Client: What is the target, and where does the binder sit?

Consultant: It is a MafI family immunity protein from Salmonella, possibly just one domain of it. The site is mostly helical and mixes hydrophobic side chains with charged and polar ones.

Client: The binder is an antibody Fv, with its heavy chain (HC) and light chain (LC) each numbered sequentially.

The target sequence is: MDAHILEACTEEVKHILFEEYHFKSIEELWERSLDEEFLAELYQQFKFITEKYGVNGDELDSILDTL

The starting design is: VH: QVQLQQSGAEVKKPGSSVKVSCKASGGSFSTQAMSWVRQAPGQGLEWMGGILALLDKINYAQKFQGRVTITADESTSTAYMELSSLRSEDTAVYYCAQSEKGTQALAYWGKGTLVTVSS VL: SYVLTQPPSASGTPGQRVAISCSGSNSDLGKYFIHWYQQLPGAAPKLLIYSNNKRASGVPDRFSGSNSGTSASLAISRLQSEDEADYYCAAFRVFPQTSVFGGGTKVTVL

A model of the two together, with the target as the first chain:
């Protein structure tokens, strides 16, 4: 993955999780993912990110691991 | 409500490959991850890998990396697991199991597919 | 590479409490959801406990689970003969989406 694409994708993921959803940590994401409606919304957000940046789910997982 | 229908038992020679299918009904195939779990005779459960079709997200257990290929066909709601370079120790029952939305637990299990590897 | 360790066996008499431990290869077990599966002889596994401590549909309240962050446990109170089975813990993580099974614990009802 291009380093500029990786950086831009990472910043958008951080913005969605920590600024739009207001999570204080990645652990809040995991707990909130038990909610079926939230999880469905989150997967659509991640689908949009994978399409926008040309990344796959494995690359997205790597990004989430850095948080 | 999810029902998983697996392909039938197979007898294979060492060095060959096997491809097991798992057709799901009654769920949301693309958003419910599908896992493959095997169990050799008298042994424990061993997670092989899984796929979340919505994100084209495929994960393999390290032990099987390079020998296992997991795919999905959303149009038929069918997942596939192919294991190559078979050896006698690959003789096992192979299960597909699907996560329930929101819990990520393997709530739905197929009946298993016996794969026997013998010369 | 994450490894879950369970005792290979546990036993009790009817009415007793049996507990099964599940420990990770490092101290980060609290970053995982822990699920427990029951496997009766000759059957496919069945989800018993999910998300550390929630019982699956139809599971009696004598089954309970916990995750302290360094160790997980399945407890069977008021042990009954039908509880004789193999029990597996599994660590599941949403991202990356993966599951690791423990080696299993055979519970014998004496």
């Amino acid at each position: 993955m291009d380093a500029h694409i990786l950086e831009a994708c990472t910043e958008e993921v951080k913005h969605i999780l920590f600024e739009e959803y207001h999570f204080k940590s990645i652990e809040e994401l995991w707990e909130r993912s038990l909610d079926e409606e939230f999880l469905a919304e989150l997967y659509q957000q991640f689908k949009f990110i994978t399409e926008k940046y040309g990344v796959n789910g494995d690359e997205l997982d790597s990004i989430l691991d850095t948080l | 409500q999810v029902q998983l229908q697996q392909s039938g038992a197979e007898v294979k020679k060492p060095g060959s490959s096997v491809k097991v299918s798992c057709k799901a009904s009654g769920g949301s195939f693309s958003t419910q991850a599908m896992s493959w779990v095997r169990q050799a005779p008298g042994q424990g459960l061993e997670w092989m890998g899984g796929i979340l079709a919505l994100l084209d997200k495929i994960n393999y257990a390290q032990k099987f990396q390079g020998r296992v290929t997991i795919t999905a066909d959303e149009s038929t709601s069918t997942a596939y697991m192919e294991l190559s370079s078979l050896r006698s120790e690959d003789t096992a029952v192979y299960y597909c199991a699907q996560s329930e939305k929101g819990t990520q637990a393997l709530a739905y299990w197929g009946k298993g597919t016996l794969v026997t590897v013998s010369s | 590479s994450y490894v879950l360790t369970q005792p290979p066996s546990a036993s009790g008499t009817p009415g007793q409490r049996v507990a099964i431990s599940c420990s990770g290869s490092n101290s980060d077990l609290g970053k995982y959801f822990i699920h427990w599966y029951q496997q009766l002889p000759g059957a496919a596994p069945k989800l018993l406990i999910y998300s550390n401590n929630k019982r699956a549909s139809g599971v009696p309240d004598r089954f309970s689970g916990s995750n302290s962050g360094t160790s997980a446990s399945l407890a069977i109170s008021r042990l009954q003969s039908e509880d004789e089975a193999d029990y597996y813990c599994a660590a599941f993580r949403v991202f990356p989406q993966t599951s690791v099974f423990g080696g299993g614990t055979k519970v014998t009802v004496l």

Consultant: All structures and outcomes here are model predictions, untested by experiment. Each design is compared with the template, the best design so far.

Client: Does a design with HC G102R and HC T103K hold on to the target more tightly?

Consultant: Seemingly not; its predicted grip loosens. In CDR-H3, HC Gly102 grazes target Glu36 and Leu39, while HC Thr103 has no lasting contact. The new design cannot be placed reliably, so its contacts offer no explanation.

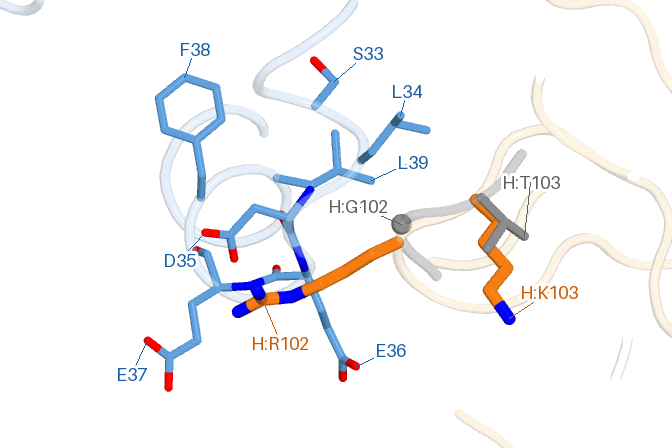
HC G102R and T103K overlaid on the template's pose near target Glu36 and Leu39, with old side chains gray, new ones orange and target residues blue. Here and below, any dashes link polar atoms that lie close in one sampled model; only those that persist from model to model count as bonds in the text.

Client: Are HC L55I and HC K57R likely to make the binder stickier?

Consultant: Yes, it is predicted to be much stickier. In CDR-H2, HC Leu55 rests against target Phe46 and Lys47, with a backbone hydrogen bond to Gly57. Isoleucine keeps these and adds packing with target Tyr43, Thr50 and Gly57. HC Arg57 retains lysine's contacts, including the salt bridge to target Asp61, and also hydrogen-bonds to Tyr43. Isoleucine's branching and arginine's broader charged head may both fit better. This becomes the template.

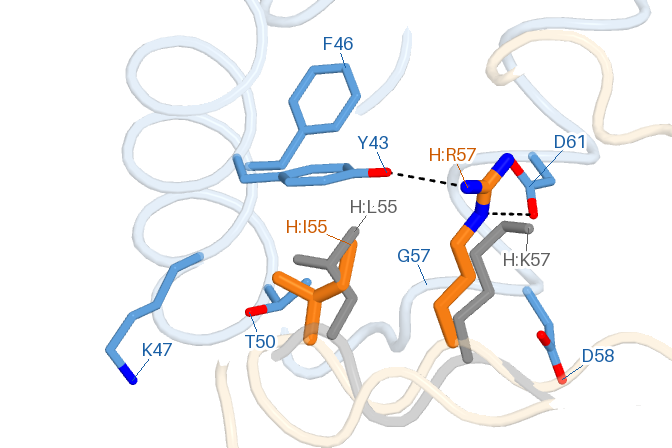
HC L55I and K57R among target Tyr43, Phe46, Lys47, Thr50, Gly57 and Asp61.

Client: In the model, does HC G102N tighten or loosen the complex?

Consultant: It tightens the modelled complex. Glycine only brushes target Leu39 and Tyr43, whereas asparagine settles against both, probably filling spare room. That apparently outweighs losing the salt bridge from HC Lys101 to target Glu36. The change joins the template.

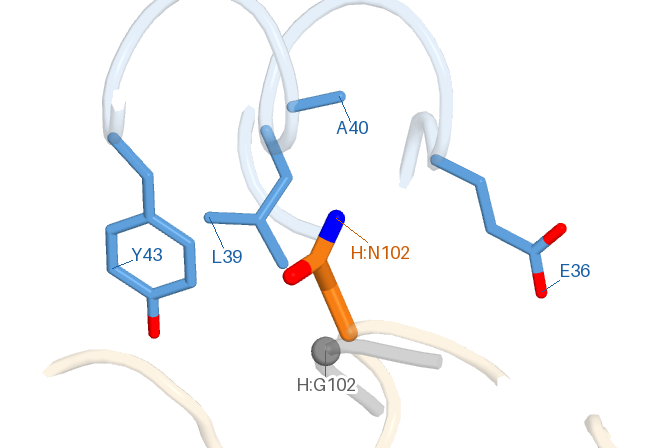
HC G102N beside target Leu39 and Tyr43.

Client: Is a design with LC K31E and LC F95L a stronger binder?

Consultant: No, it is predicted to be much weaker. LC Phe95, in CDR-L3, nestles among target Leu29, Ser33, Leu39, Leu42, Phe46 and Leu64. Leucine reaches only target Trp30 and Ser33, with a backbone hydrogen bond to the latter. LC position 31 skims target Leu34 either way. Emptying a hydrophobic pocket is the likelier cause, though the charge reversal could contribute.

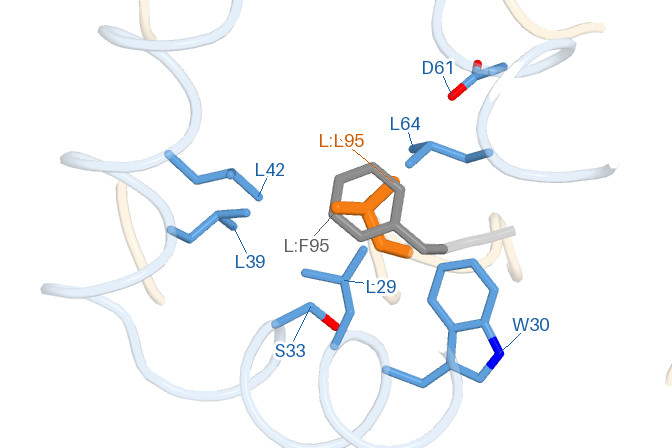
LC F95L with target Leu29, Trp30, Ser33, Leu39, Leu42 and Leu64.

Client: If the template acquires LC Y32V and LC F95L, which way does binding move?

Consultant: Sharply downward, the model predicts. LC position 32 hardly meets target Leu34 before or after. LC Leu95 keeps target Leu29 and Ser33 but gives up the rest of the pocket, and HC Asn102 loses its packing. New contacts elsewhere, such as LC Val94 with target Tyr43, evidently fall short of compensating.

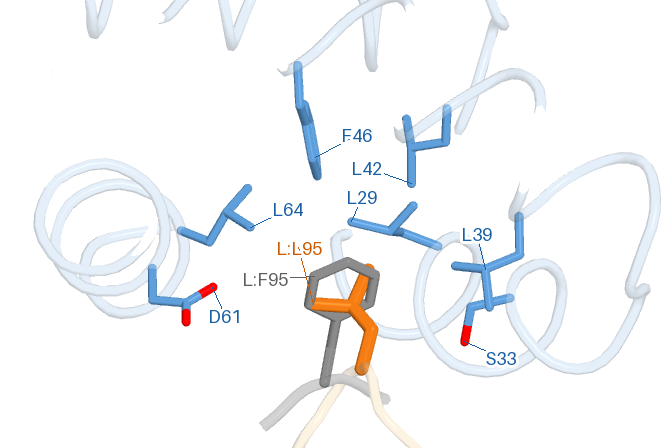
LC F95L with target Leu29, Ser33, Leu39, Leu42, Phe46 and Leu64.

Client: Do HC I55L and HC R57K give a tighter hold?

Consultant: Seemingly not; the predicted grip loosens greatly. Restoring the starting residues costs HC position 55 its packing with target Thr50 and Gly57, and HC position 57 its hydrogen bond to target Tyr43. The salt bridge to target Asp61 survives, suggesting that charge alone is not what distinguishes this pair.

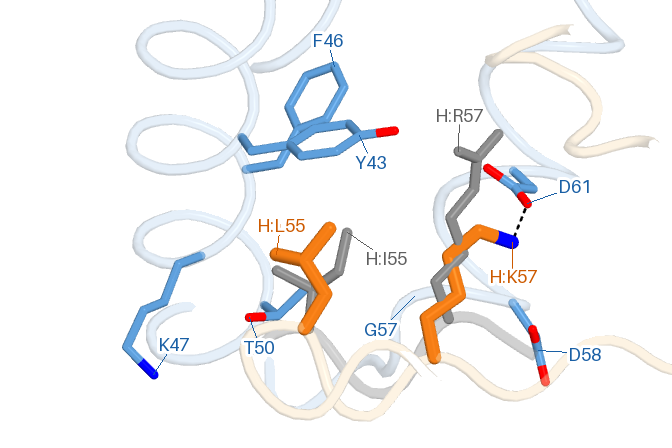
HC I55L and R57K among target Tyr43, Thr50, Gly57 and Asp61.

Client: Would LC F33R with LC F95L make it stickier?

Consultant: No, it is expected to be far less sticky. In CDR-L1, LC position 33 trades packing on target Leu34 for a salt bridge to target Glu31. LC Leu95 touches target Leu29, Leu42, Tyr43 and Leu64, but loses Ser33, Leu39 and Phe46. The binder shifts, pulling HC Leu52 and Leu54 off target Tyr43. The recurring F95L is suspect, though it always has a companion change.

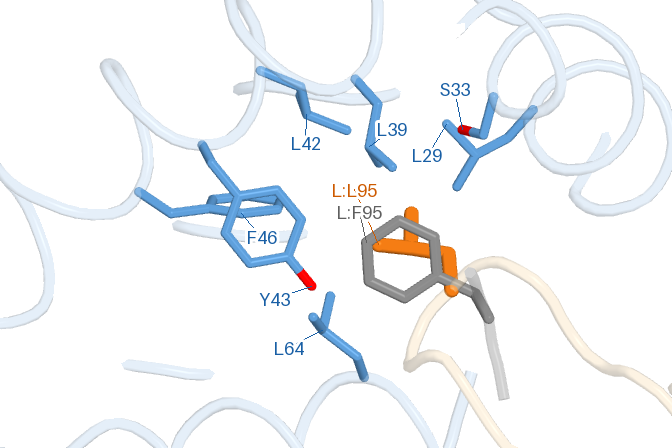
LC F95L with target Leu29, Leu42, Tyr43, Phe46 and Leu64.

Client: Does HC R57A tighten or loosen the modelled complex?

Consultant: It loosens it greatly in the model, and no trustworthy pose emerges. Alanine can supply neither arginine's salt bridge to target Asp61 nor its hydrogen bond to target Tyr43. As this change comes alone, it points to HC Arg57 as an anchor.

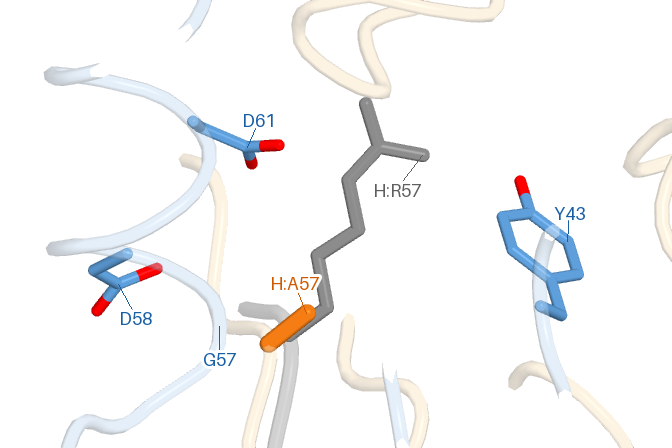
HC R57A near target Tyr43, Gly57 and Asp61.

Client: Do LC S51T and LC K54R make a stronger binder?

Consultant: No, a weaker one by prediction. In CDR-L2, serine and threonine alike just graze target Glu36 from LC position 51. LC Arg54 grazes it too, where lysine has no stable contact. Such faint contacts do not explain the decline.

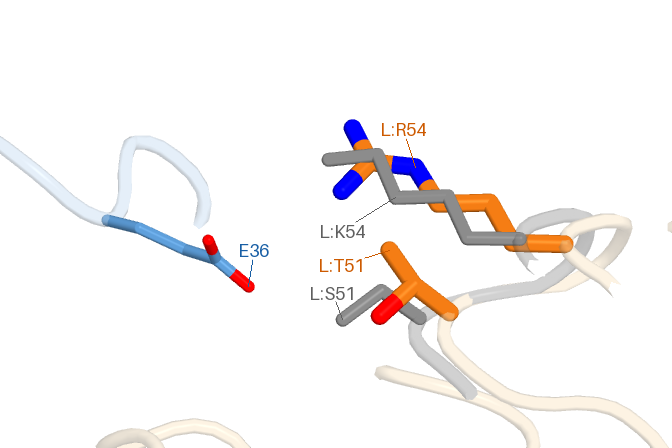
LC S51T and K54R near target Glu36.

Client: With HC L52F and LC G30Q, where would binding go?

Consultant: Downward, according to the prediction. HC position 52 leans on target Tyr43 before and after, so the ring finds no new partner. LC position 30 stays at the fringe of target Leu34. LC Phe95 loses target Ser33, but the cause remains unclear.

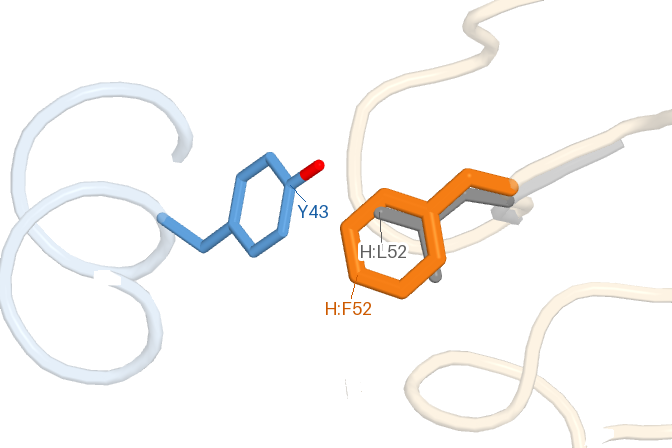
HC L52F beside target Tyr43.

Client: Does a design with HC L52M and LC S51I hold on more tightly?

Consultant: Seemingly not; its computed grip is far looser. Methionine meets target Tyr43 as leucine does, LC position 51 still only skims target Glu36, and LC Phe95 again loses target Ser33. These contacts hardly account for so large a drop.

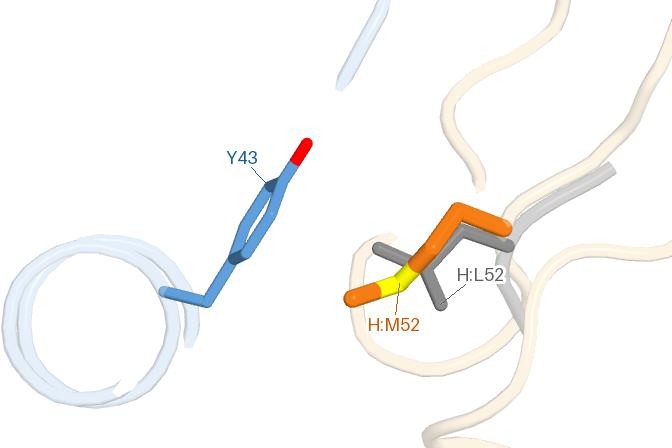
HC L52M beside target Tyr43.

Client: Are HC I58T and LC F33Y likely to make it stickier?

Consultant: Yes, stickier in the prediction. HC Thr58 keeps isoleucine's backbone hydrogen bond to target Asp58 and adds one through its hydroxyl, a natural partner for a carboxylate. LC Tyr33 lies against target Leu34 as phenylalanine does, while HC Asp56 loses a backbone hydrogen bond to target Gly57. The threonine offers a plausible explanation, but neither change is isolated. Both enter the template.

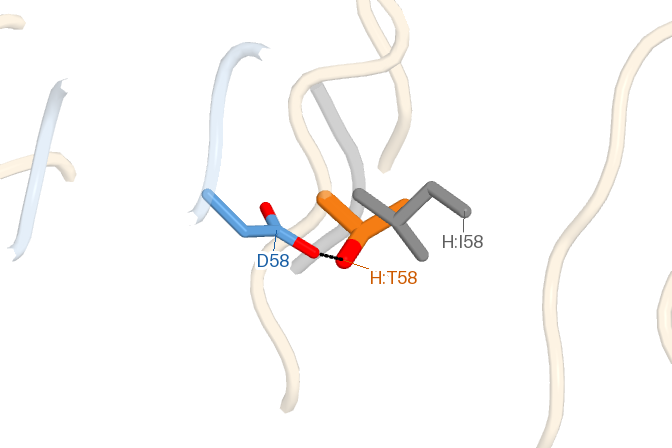
HC I58T beside target Asp58.

Client: Do HC K101R and LC P96R tighten or loosen the complex?

Consultant: They loosen the modelled complex. In this template, HC Lys101 packs against target Glu36 and again forms a salt bridge with it; arginine bridges to both Asp35 and Glu36. LC position 96 leaves target Trp30 for a salt bridge with Asp65. However, the binder shifts, and HC Leu52 and Leu54 lose target Tyr43. The new charge pairs seem a poor trade for that packing.

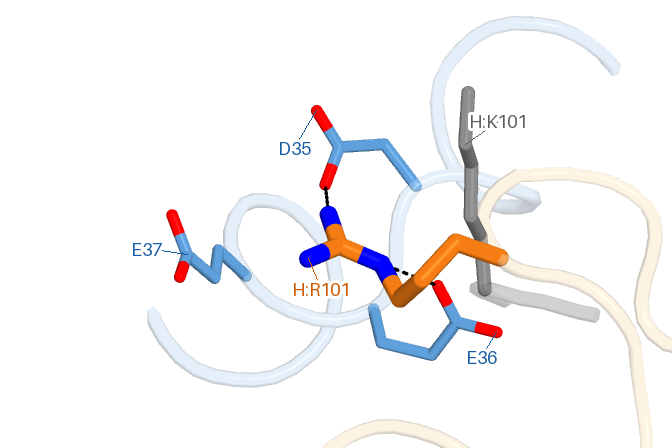
HC K101R near target Asp35 and Glu36, with the template overlaid on the new pose.

Client: Is a design with LC Y33I and LC F95S a stronger binder?

Consultant: No, it is computed to be far weaker. LC Ile33 still touches target Leu34, but LC Ser95 abandons the pocket and meets only target Trp30. HC Ile55, Lys101 and Asn102 also lose some packing. A small polar side chain probably cannot replace a large ring here.

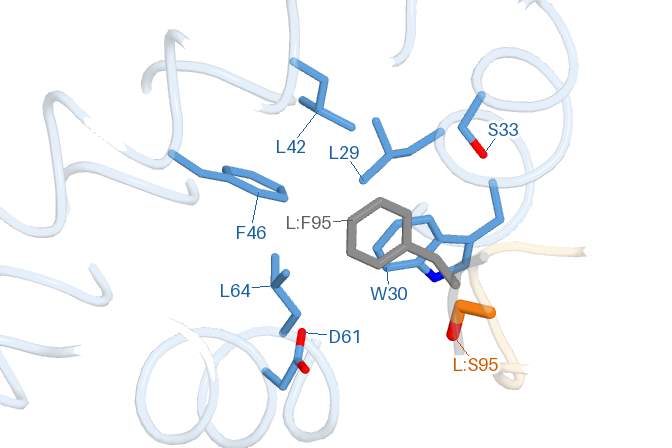
LC F95S with target Leu29, Trp30, Leu42, Phe46 and Leu64.

Client: If the template takes on HC T31R, which way does binding move?

Consultant: Probably nowhere; the prediction stays about flat. In CDR-H1, threonine brushes target Gln44 and arginine hydrogen-bonds to it, while HC Lys101 loses its packing on target Glu36. A bond at the edge may gain little over one with water. The template stays.

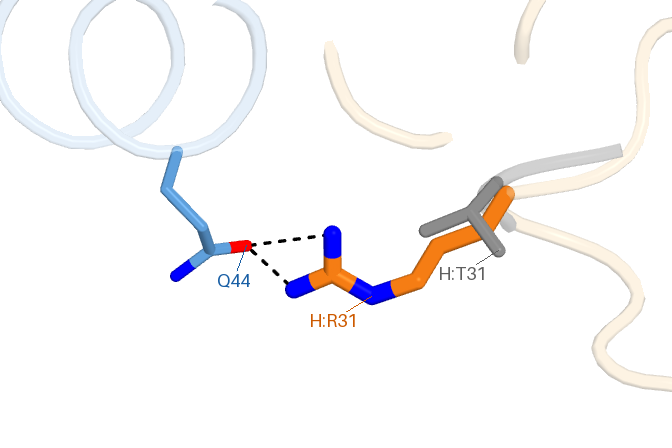
HC T31R beside target Gln44.

Client: Does HC K101R alone give a tighter hold?

Consultant: Seemingly not; the predicted grip stays similar, so the template is kept. Arginine preserves the salt bridge to target Glu36 without lysine's packing, and LC Tyr33 gains a hydrogen bond to the backbone of target Ser33. Either positive residue appears to serve, which implicates LC P96R, alone or in combination, in the earlier decline.

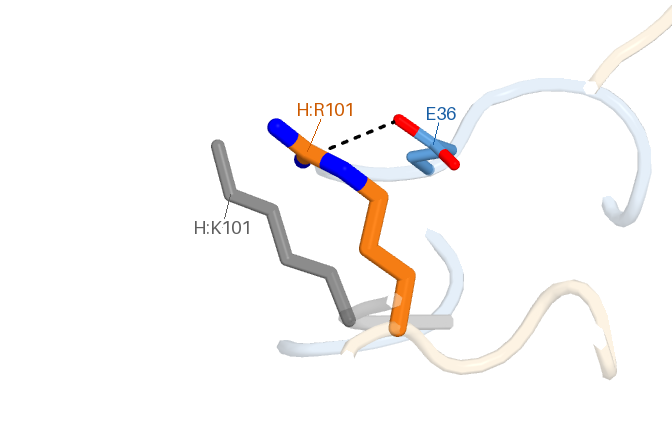
HC K101R beside target Glu36.

Client: Would HC T103S and LC S99Y make it stickier?

Consultant: No, it is expected to be less sticky. HC position 103 swaps packing against target Glu36 for backbone and side-chain hydrogen bonds to it. LC position 99 has no lasting target contact either way. Threonine's methyl may matter, or the bulky tyrosine may disturb CDR-L3; the contacts cannot decide.

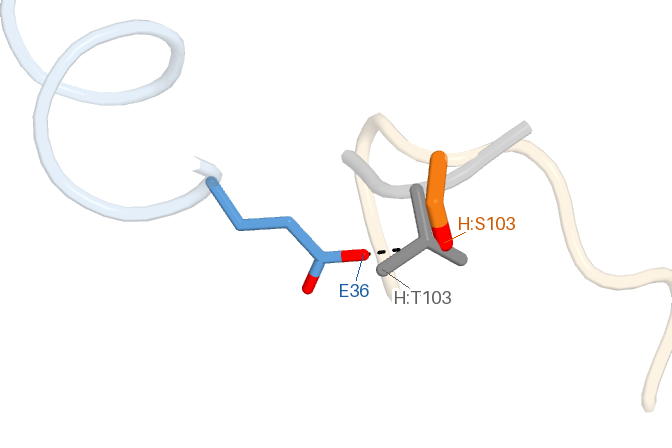
HC T103S beside target Glu36.

Client: Which design comes out best overall?

Consultant: The template carrying HC L55I, K57R, I58T and G102N with LC F33Y. Its modelled interface is confident, and it is predicted to bind far better than the starting design.

Its sequence is: VH: QVQLQQSGAEVKKPGSSVKVSCKASGGSFSTQAMSWVRQAPGQGLEWMGGILALIDRTNYAQKFQGRVTITADESTSTAYMELSSLRSEDTAVYYCAQSEKNTQALAYWGKGTLVTVSS VL: SYVLTQPPSASGTPGQRVAISCSGSNSDLGKYYIHWYQQLPGAAPKLLIYSNNKRASGVPDRFSGSNSGTSASLAISRLQSEDEADYYCAAFRVFPQTSVFGGGTKVTVL

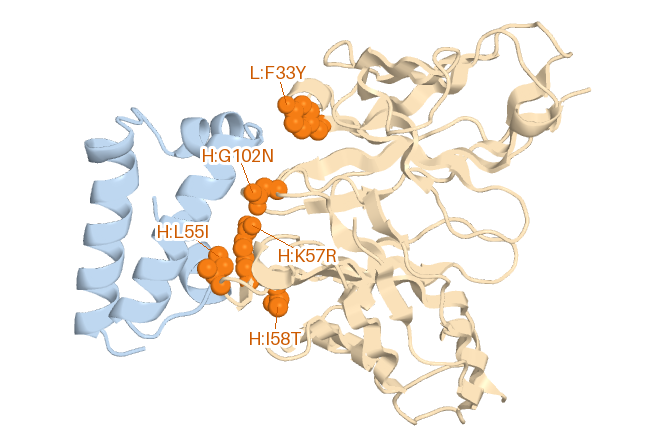
The whole final complex, with the target pale blue, the binder pale orange and side chains that differ from the start as orange spheres.

Client: So what does this target want from a binder?

Consultant: The predictions favor a large aromatic at LC position 95, filling the pocket around target Leu29, Leu39, Leu42, Phe46 and Leu64. In CDR-H2, they favor leucines at HC 52 and 54 against target Tyr43, a branched isoleucine at HC 55, and arginine at HC 57 linking target Tyr43 and Asp61. Threonine at HC 58, bonding to target Asp58, is favored together with tyrosine at LC 33 against target Leu34. In CDR-H3, they favor asparagine at HC 102 against target Leu39 and Tyr43, with either lysine or arginine at HC 101 facing target Glu36.

They argue against shortening HC Arg57 and, though only from paired changes, against shrinking LC Phe95 or replacing HC Leu52 or LC Pro96. New salt bridges are best avoided when they come at the cost of packing around target Tyr43.